# Mutating a minibinder against Paenibacillus amidophosphoribosyltransferase

A phenylalanine sits midway along a helix of the target, amidophosphoribosyltransferase from Paenibacillus, with hydrophobic and aromatic neighbors around it and a pair of arginines farther back along the chain. This was the site for a 73-residue minibinder. Every structure and binding effect described here was inferred by computation, not observed in an experiment.

Target sequence: MAQYKFRENERYLSILGYMALFAYHQVLLQQLMYKQSPRIDLITYVPVSETRLQERGFNQAEQLARIVAQYAHVPVQSLLQRNRHTIKQSMKSRGNRIEDMKDVFSAVNNANHQLQSLFKIRNPNNPDSQTLRILLVDDVYTTGSTINACAHQLKKSIDPVHKLEIYSLTWARS

Starting binder: DDDKSDEIYDKLEDLFKPLLKAFEDAIRTGDFDDVKKDAKDIKDFARDNATGDENDLIKAILDAFFWAMPLFR

Predicted complex (target, then binder):
Amino acid sequence: MAQYKFRENERYLSILGYMALFAYHQVLLQQLMYKQSPRIDLITYVPVSETRLQERGFNQAEQLARIVAQYAHVPVQSLLQRNRHTIKQSMKSRGNRIEDMKDVFSAVNNANHQLQSLFKIRNPNNPDSQTLRILLVDDVYTTGSTINACAHQLKKSIDPVHKLEIYSLTWARS
Amino acid sequence: DDDKSDEIYDKLEDLFKPLLKAFEDAIRTGDFDDVKKDAKDIKDFARDNATGDENDLIKAILDAFFWAMPLFR
């Protein structure tokens, strides 16, 4: 007989949410240490695998991204997807190199359009407005190689005249 | 017992809120003394309330939190 743990799952997510908010502030602190004005313009997240979605019933990275976005008053958008053929391959592969992860993800079809809209809204007449600072959120159990693959696909999807600075929220030390 | 877990989560949330505010202020001011104090309070609470039983998950989460937050380099 299944036990419902919704209350403990909600409390667990709340604590992870606070940890995500502290990691967000760590990103801002890093920007300050590099003598930049601290800001994040957009939050996105790593797409959950079908296997994990069936096991958990939710995308934890998306939930954490939305918590940070609500706190920071920053938009959250879905910009990444998993490729169907690569999902089966990654389920079989152990110890994959970062280069093998490059085919797991791609940007969604309208990602460039979504990003260009934000360039215009944020700073229409300021030359520094050509840089969009994206916070990429992963869940607690994903490796750092996933973050790097997703960041690569986002940079690949945008017109080269536009600059993306991608900051990551990850829980793994790798 | 679920009631004990809820009390620990309630206290953790009460400790995290001032820490979050202190971090916001410290980014503006460059003064991290309140962040250090509030972070120590969370660490002390976790140490004092982590047994070998129902609190192992909370303890592991807080250990990961302090590892992931290089607060004062």

That phenylalanine is the target's F22. In the starting model, the binder's first helix ran from the target's R7 and R11, past Y18 and F22, to H25 and L28. Its third helix met the target's Y12, M19 and F22. Each variant was made from the current lead, the best design up to that point, and compared with it.

## I61Y

With I61Y, in the binder's third helix, binding was expected to decrease. The isoleucine had rested against the target's M19, whereas the larger tyrosine reached Y12, L16, V140 and Y141. The binder moved on the target, and its D6 lost a salt bridge to the target's R7. The ring probably could not fit without displacing the binder, so new contacts did not mean a better interface. The starting design remained the lead.

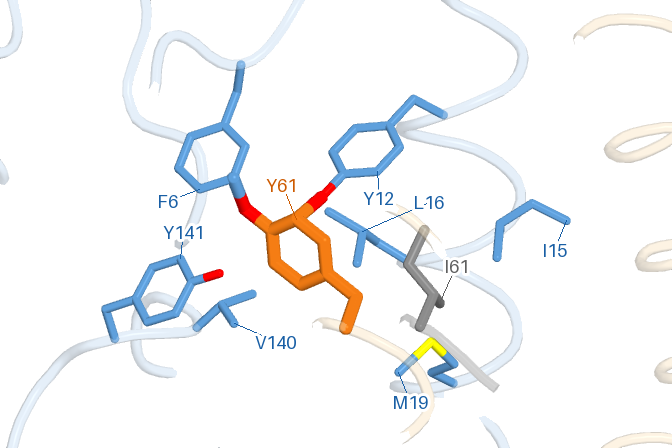
Binder mutation I61Y near the target's Y12, M19 and Y141, with the old side chain in gray, the new one in orange and target residues in blue. Here and below, any dashes link polar atoms that lie close in one sampled model; some don't hold up in repeat predictions, and the text doesn't count them.

## D6E

My read on D6E, in the first helix, was a probable gain in affinity. Aspartate and glutamate both formed salt bridges with the target's R7 and R11, while elsewhere the binder's F72 gained contact with the target's F22. Glutamate's extra methylene may have eased the reach, but the unchanged partners offer little explanation. D6E was carried forward.

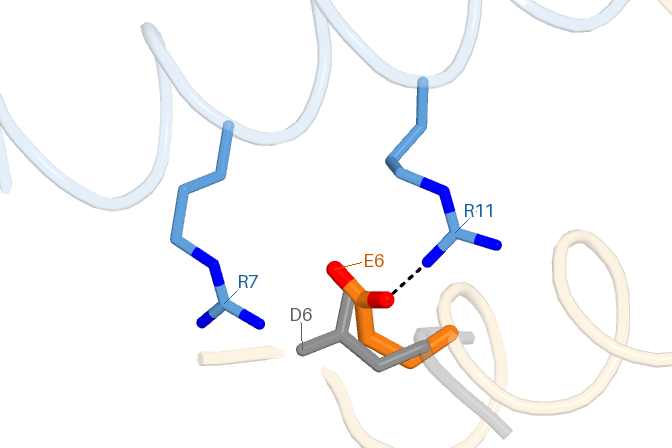
Binder mutation D6E beside the target's R7 and R11.

## I27D

For I27D, near the end of the first helix, the interface was predicted to bind worse. Isoleucine had leaned on the target's L28; aspartate only grazed H25. The binder's F23 also lost contact with the target's Q26 and L29. A carboxylate is costly to strip of water and likely made a poor partner for this leucine-rich patch. The lead kept I27.

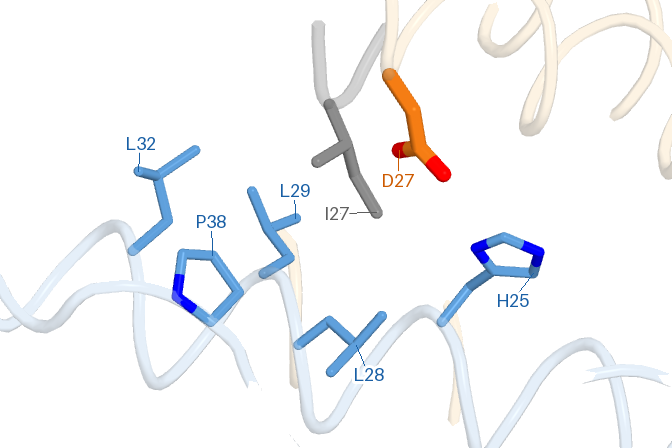
Binder mutation I27D near the target's H25, L28, L29 and L32.

## L19A

The computed effect of L19A, also in the first helix, was favorable for binding. Alanine still touched the target's F22, as leucine had. The binder's F16 and V35 now reached that ring too, and its M69 met the target's Q26, although its F23 lost the target's L29. Trimming the side chain may have let the surrounding residues close around the ring. L19A joined D6E in the current lead.

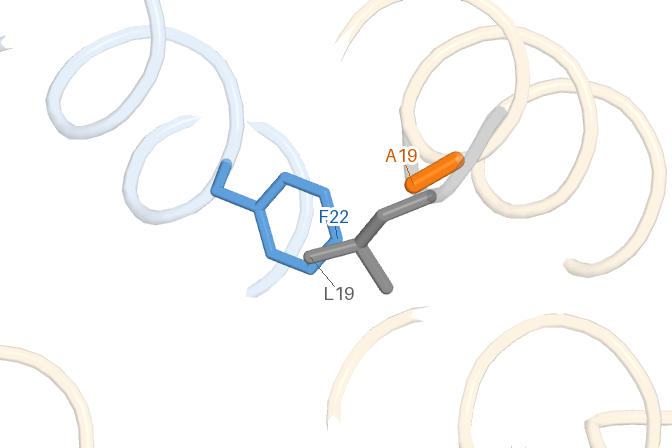
Binder mutation L19A beside the target's F22.

## W67A

Once W67A was introduced in the third helix, binding was expected to increase. Neither residue had a consistent contact with the target. Nearby, however, the binder's I58, A64 and F65 gained contacts with the target's I15, A172 and A23, respectively. The benefit was presumably indirect, perhaps because the helix settled better without the bulky indole. The current lead now carried D6E, L19A and W67A.

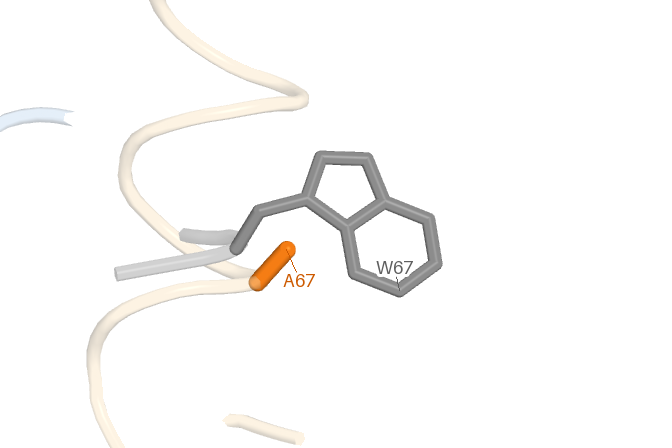
Binder mutation W67A, with no target residue close enough to draw.

## E24F

I read E24F, in the first helix, as a probable large loss in affinity. Glutamate had only brushed the target's H25 and Y71. With phenylalanine, the binder could not be placed reliably, so there were no trustworthy new contacts to examine. A rigid ring may have suited this edge less than a flexible polar chain, but that remains a guess. The mutation was dropped.

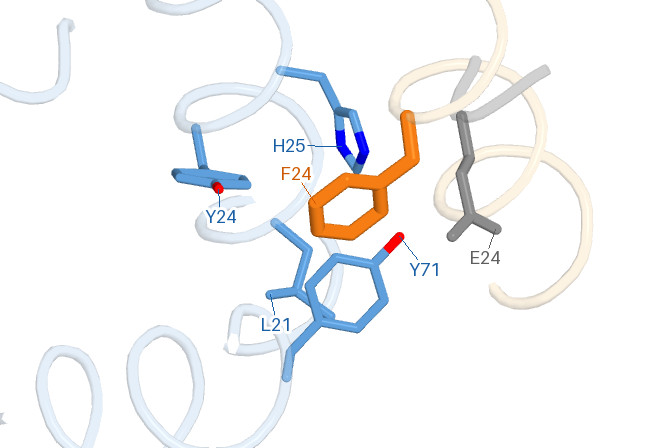
Binder mutation E24F, laid onto the earlier design's pose, near the target's L21, Y24, H25 and Y71.

## F23I

With F23I, one position earlier, the modelled interface bound far worse. Phenylalanine had spanned the target's F22, H25 and Q26, and isoleucine no longer reached Q26. The binder's E24 gained a hydrogen bond to the target's Y71, but its I58 and A64 lost their hold on the target. Hydrophobicity alone seemed insufficient: the broad, flat ring may have helped seat both helices. F23 stayed.

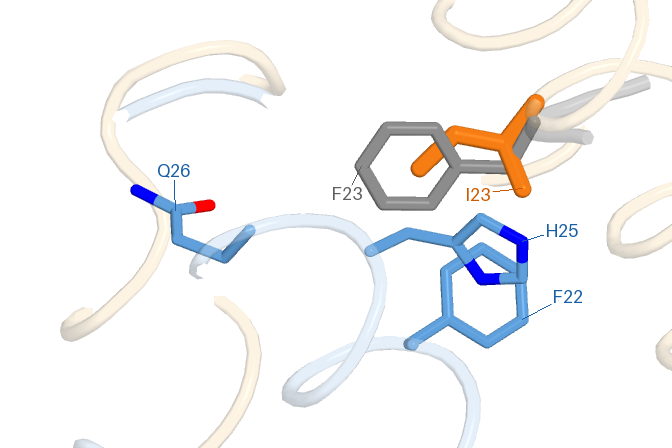
Binder mutation F23I against the target's F22, H25 and Q26.

## S5K

S5K, early in the first helix, was predicted to be unfavorable for binding. Serine had no lasting target contact, while lysine formed a salt bridge with the target's E8. Meanwhile, the binder's I27 lost the target's L32, and its I58 lost the target's I15. An exposed salt bridge often contributes little because water competes for both charges, and this one may not have repaid the lost packing. The lead kept serine.

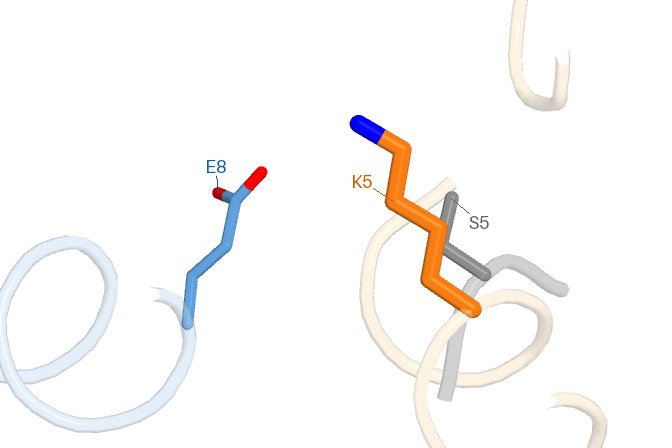
Binder mutation S5K beside the target's E8.

## L57N

After L57N, in the third helix, binding was expected to stay about level. Leucine had touched the target's Y12, and asparagine found no regular partner. Elsewhere, a backbone hydrogen bond appeared between the binder's L71 and the target's Q26. Either the leucine contact mattered little or the new bond offset its loss. The current lead was unchanged.

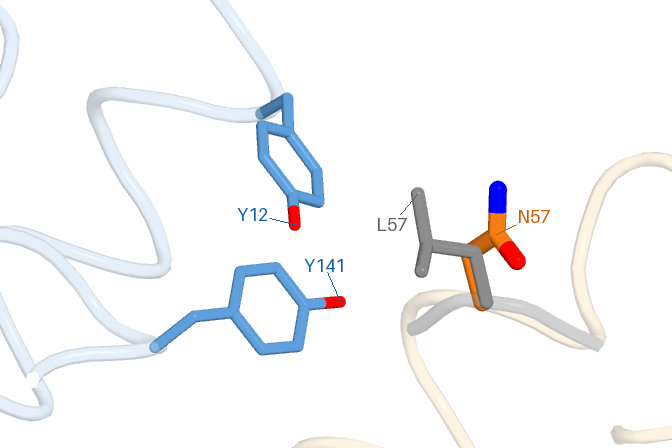
Binder mutation L57N near the target's Y12 and Y141.

## A50V

My read on A50V, in a binder loop, was probably no real difference in affinity. Neither side chain engaged the target. Distant contacts were traded: for example, the binder's F23 gained the target's L29, while its I27 lost the target's L28 and L32. These changes may simply have balanced out. A50V was not retained.

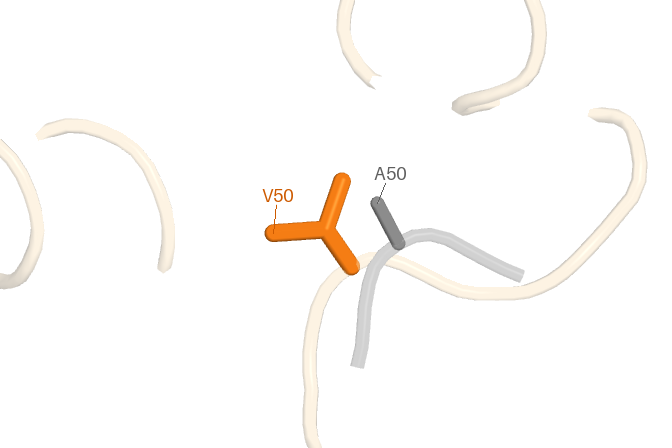
Binder mutation A50V, with no target residue within drawing range.

## F72Y

For F72Y, in the binder's C-terminal tail, the prediction was weaker binding. Phenylalanine had lain against the target's F22, but tyrosine held no persistent contact, and the binder's I58 lost the target's I15. The added hydroxyl needs water or a hydrogen-bond partner, which may have drawn the ring away from this nonpolar cluster. The lead kept F72.

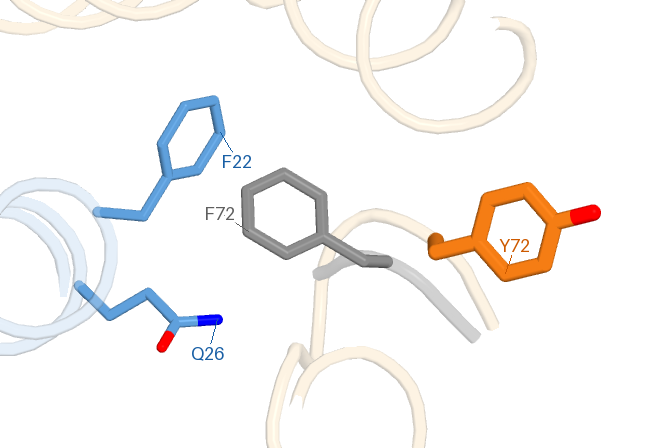
Binder mutation F72Y near the target's F22 and Q26.

## E24P

The computed effect of E24P was unfavorable for binding. Proline sat against the target's H25, which glutamate had only skimmed, but the binder's F16, F23 and I27 lost contact with the target's F22, Q26 and L28, respectively. Proline lacks the backbone NH that sustains a helix and may have distorted this one. Like phenylalanine, it also removed a flexible, charged side chain. E24 stayed.

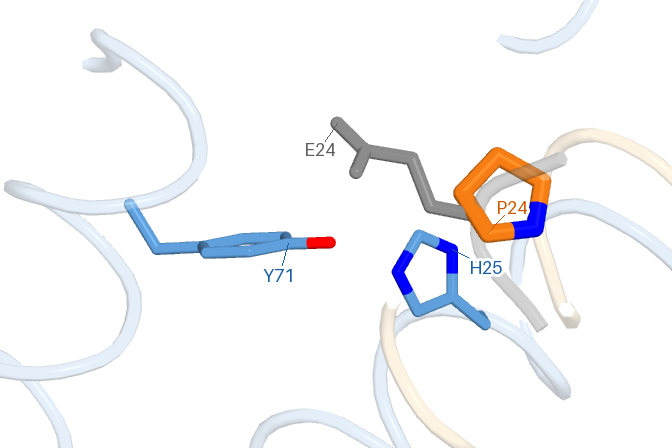
Binder mutation E24P near the target's H25 and Y71.

## F16I

With F16I, in the middle of the first helix, binding was expected to fall sharply. Phenylalanine had bridged the target's Y18, M19 and F22; isoleucine kept only Y18. The binder changed position, and its A19 also lost the target's F22. The shorter, branched side chain probably could not fill the space that the ring had occupied. The mutation was discarded.

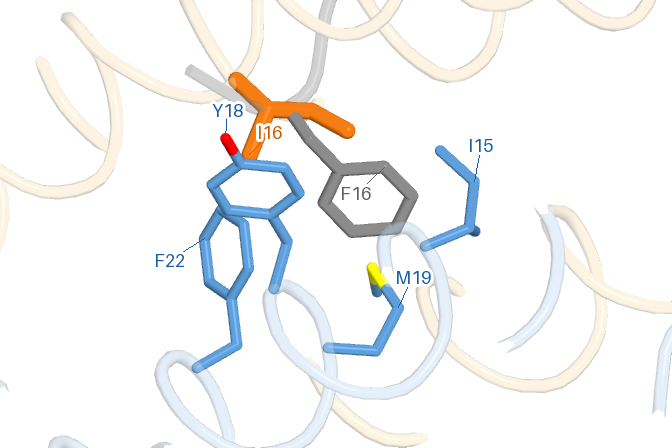
Binder mutation F16I among the target's I15, Y18, M19 and F22.

## L57M

I read L57M as probably making no real difference to affinity. Methionine exchanged leucine's contact with the target's Y12 for one with the target's F6. Together with the asparagine result, this suggested a tolerant position at the rim of the interface. The lead kept leucine.

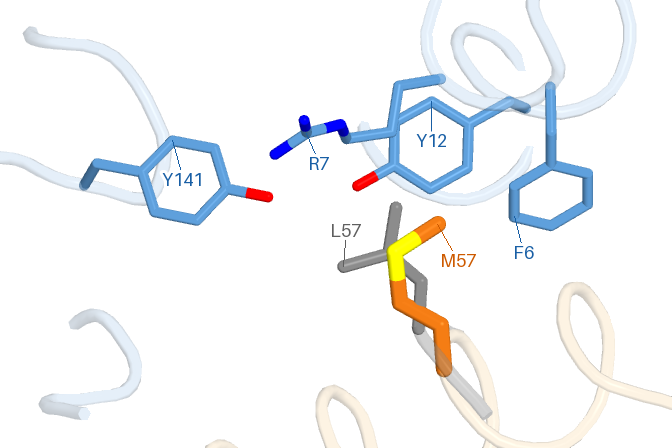
Binder mutation L57M near the target's F6, R7, Y12 and Y141.

## E6D

For E6D, which restored the original residue, the interface was predicted to bind about the same. In the current lead, glutamate lay along the target's R11 and formed a salt bridge with it; aspartate paired with R7 instead. Either acid could find an arginine, so glutamate's earlier advantage may have depended on the rest of the sequence. E6 was retained.

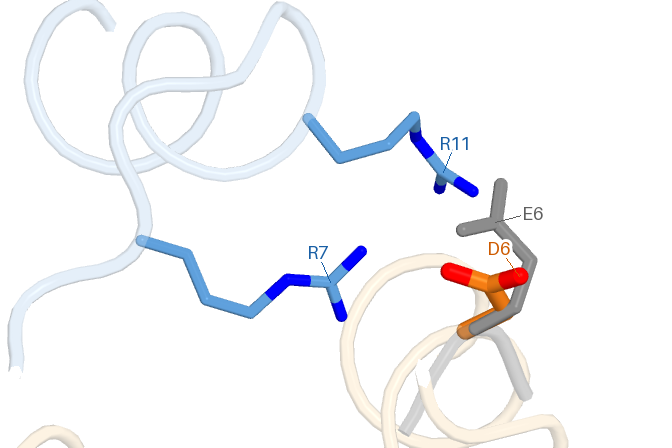
Binder mutation E6D beside the target's R7 and R11.

## The resulting design

The best design overall combined D6E, L19A and W67A. It was predicted to bind far better than the starting binder, with a confidently modelled interface.

Final binder: DDDKSEEIYDKLEDLFKPALKAFEDAIRTGDFDDVKKDAKDIKDFARDNATGDENDLIKAILDAFFAAMPLFR

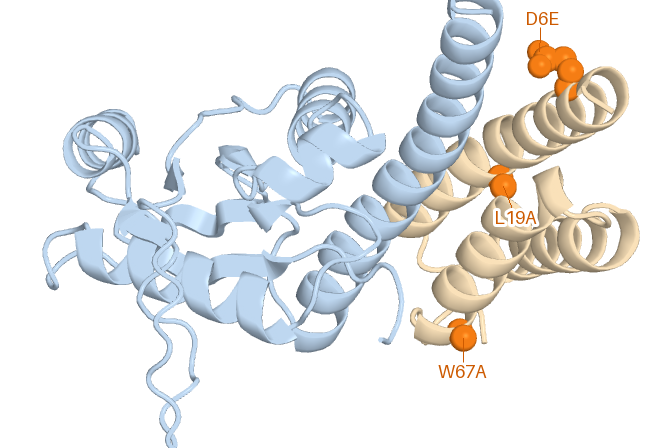
The final complex, with the target in pale blue, the binder in pale orange and side chains that differ from the start as orange spheres.

## What this target wants from a binder

The predictions favored an aromatic cluster around the target's F22, supplied by the binder's F16, F23, F65 and F72. Isoleucine at binder position 16 or 23 carried a large predicted cost, and tyrosine at 72 also lost ground; F65 was not tested. Alanine was preferred to the larger original residues at 19, beside the target's ring, and at 67, away from direct contact.

On the flanks, the models favored the binder's nonpolar I27 against the target's L28, L29 and L32, and its compact I61 against Y12 and M19. The binder's acidic E6, D10 and E13 paired with the target's R11, and either acid served at position 6 in the final background. Binder positions 50 and 57 tolerated the mutations tried.

The predictions argued against aspartate at binder position 27, tyrosine at 61, lysine at 5, and phenylalanine or proline in place of E24. A new contact was no guarantee of predicted improvement when packing elsewhere was lost.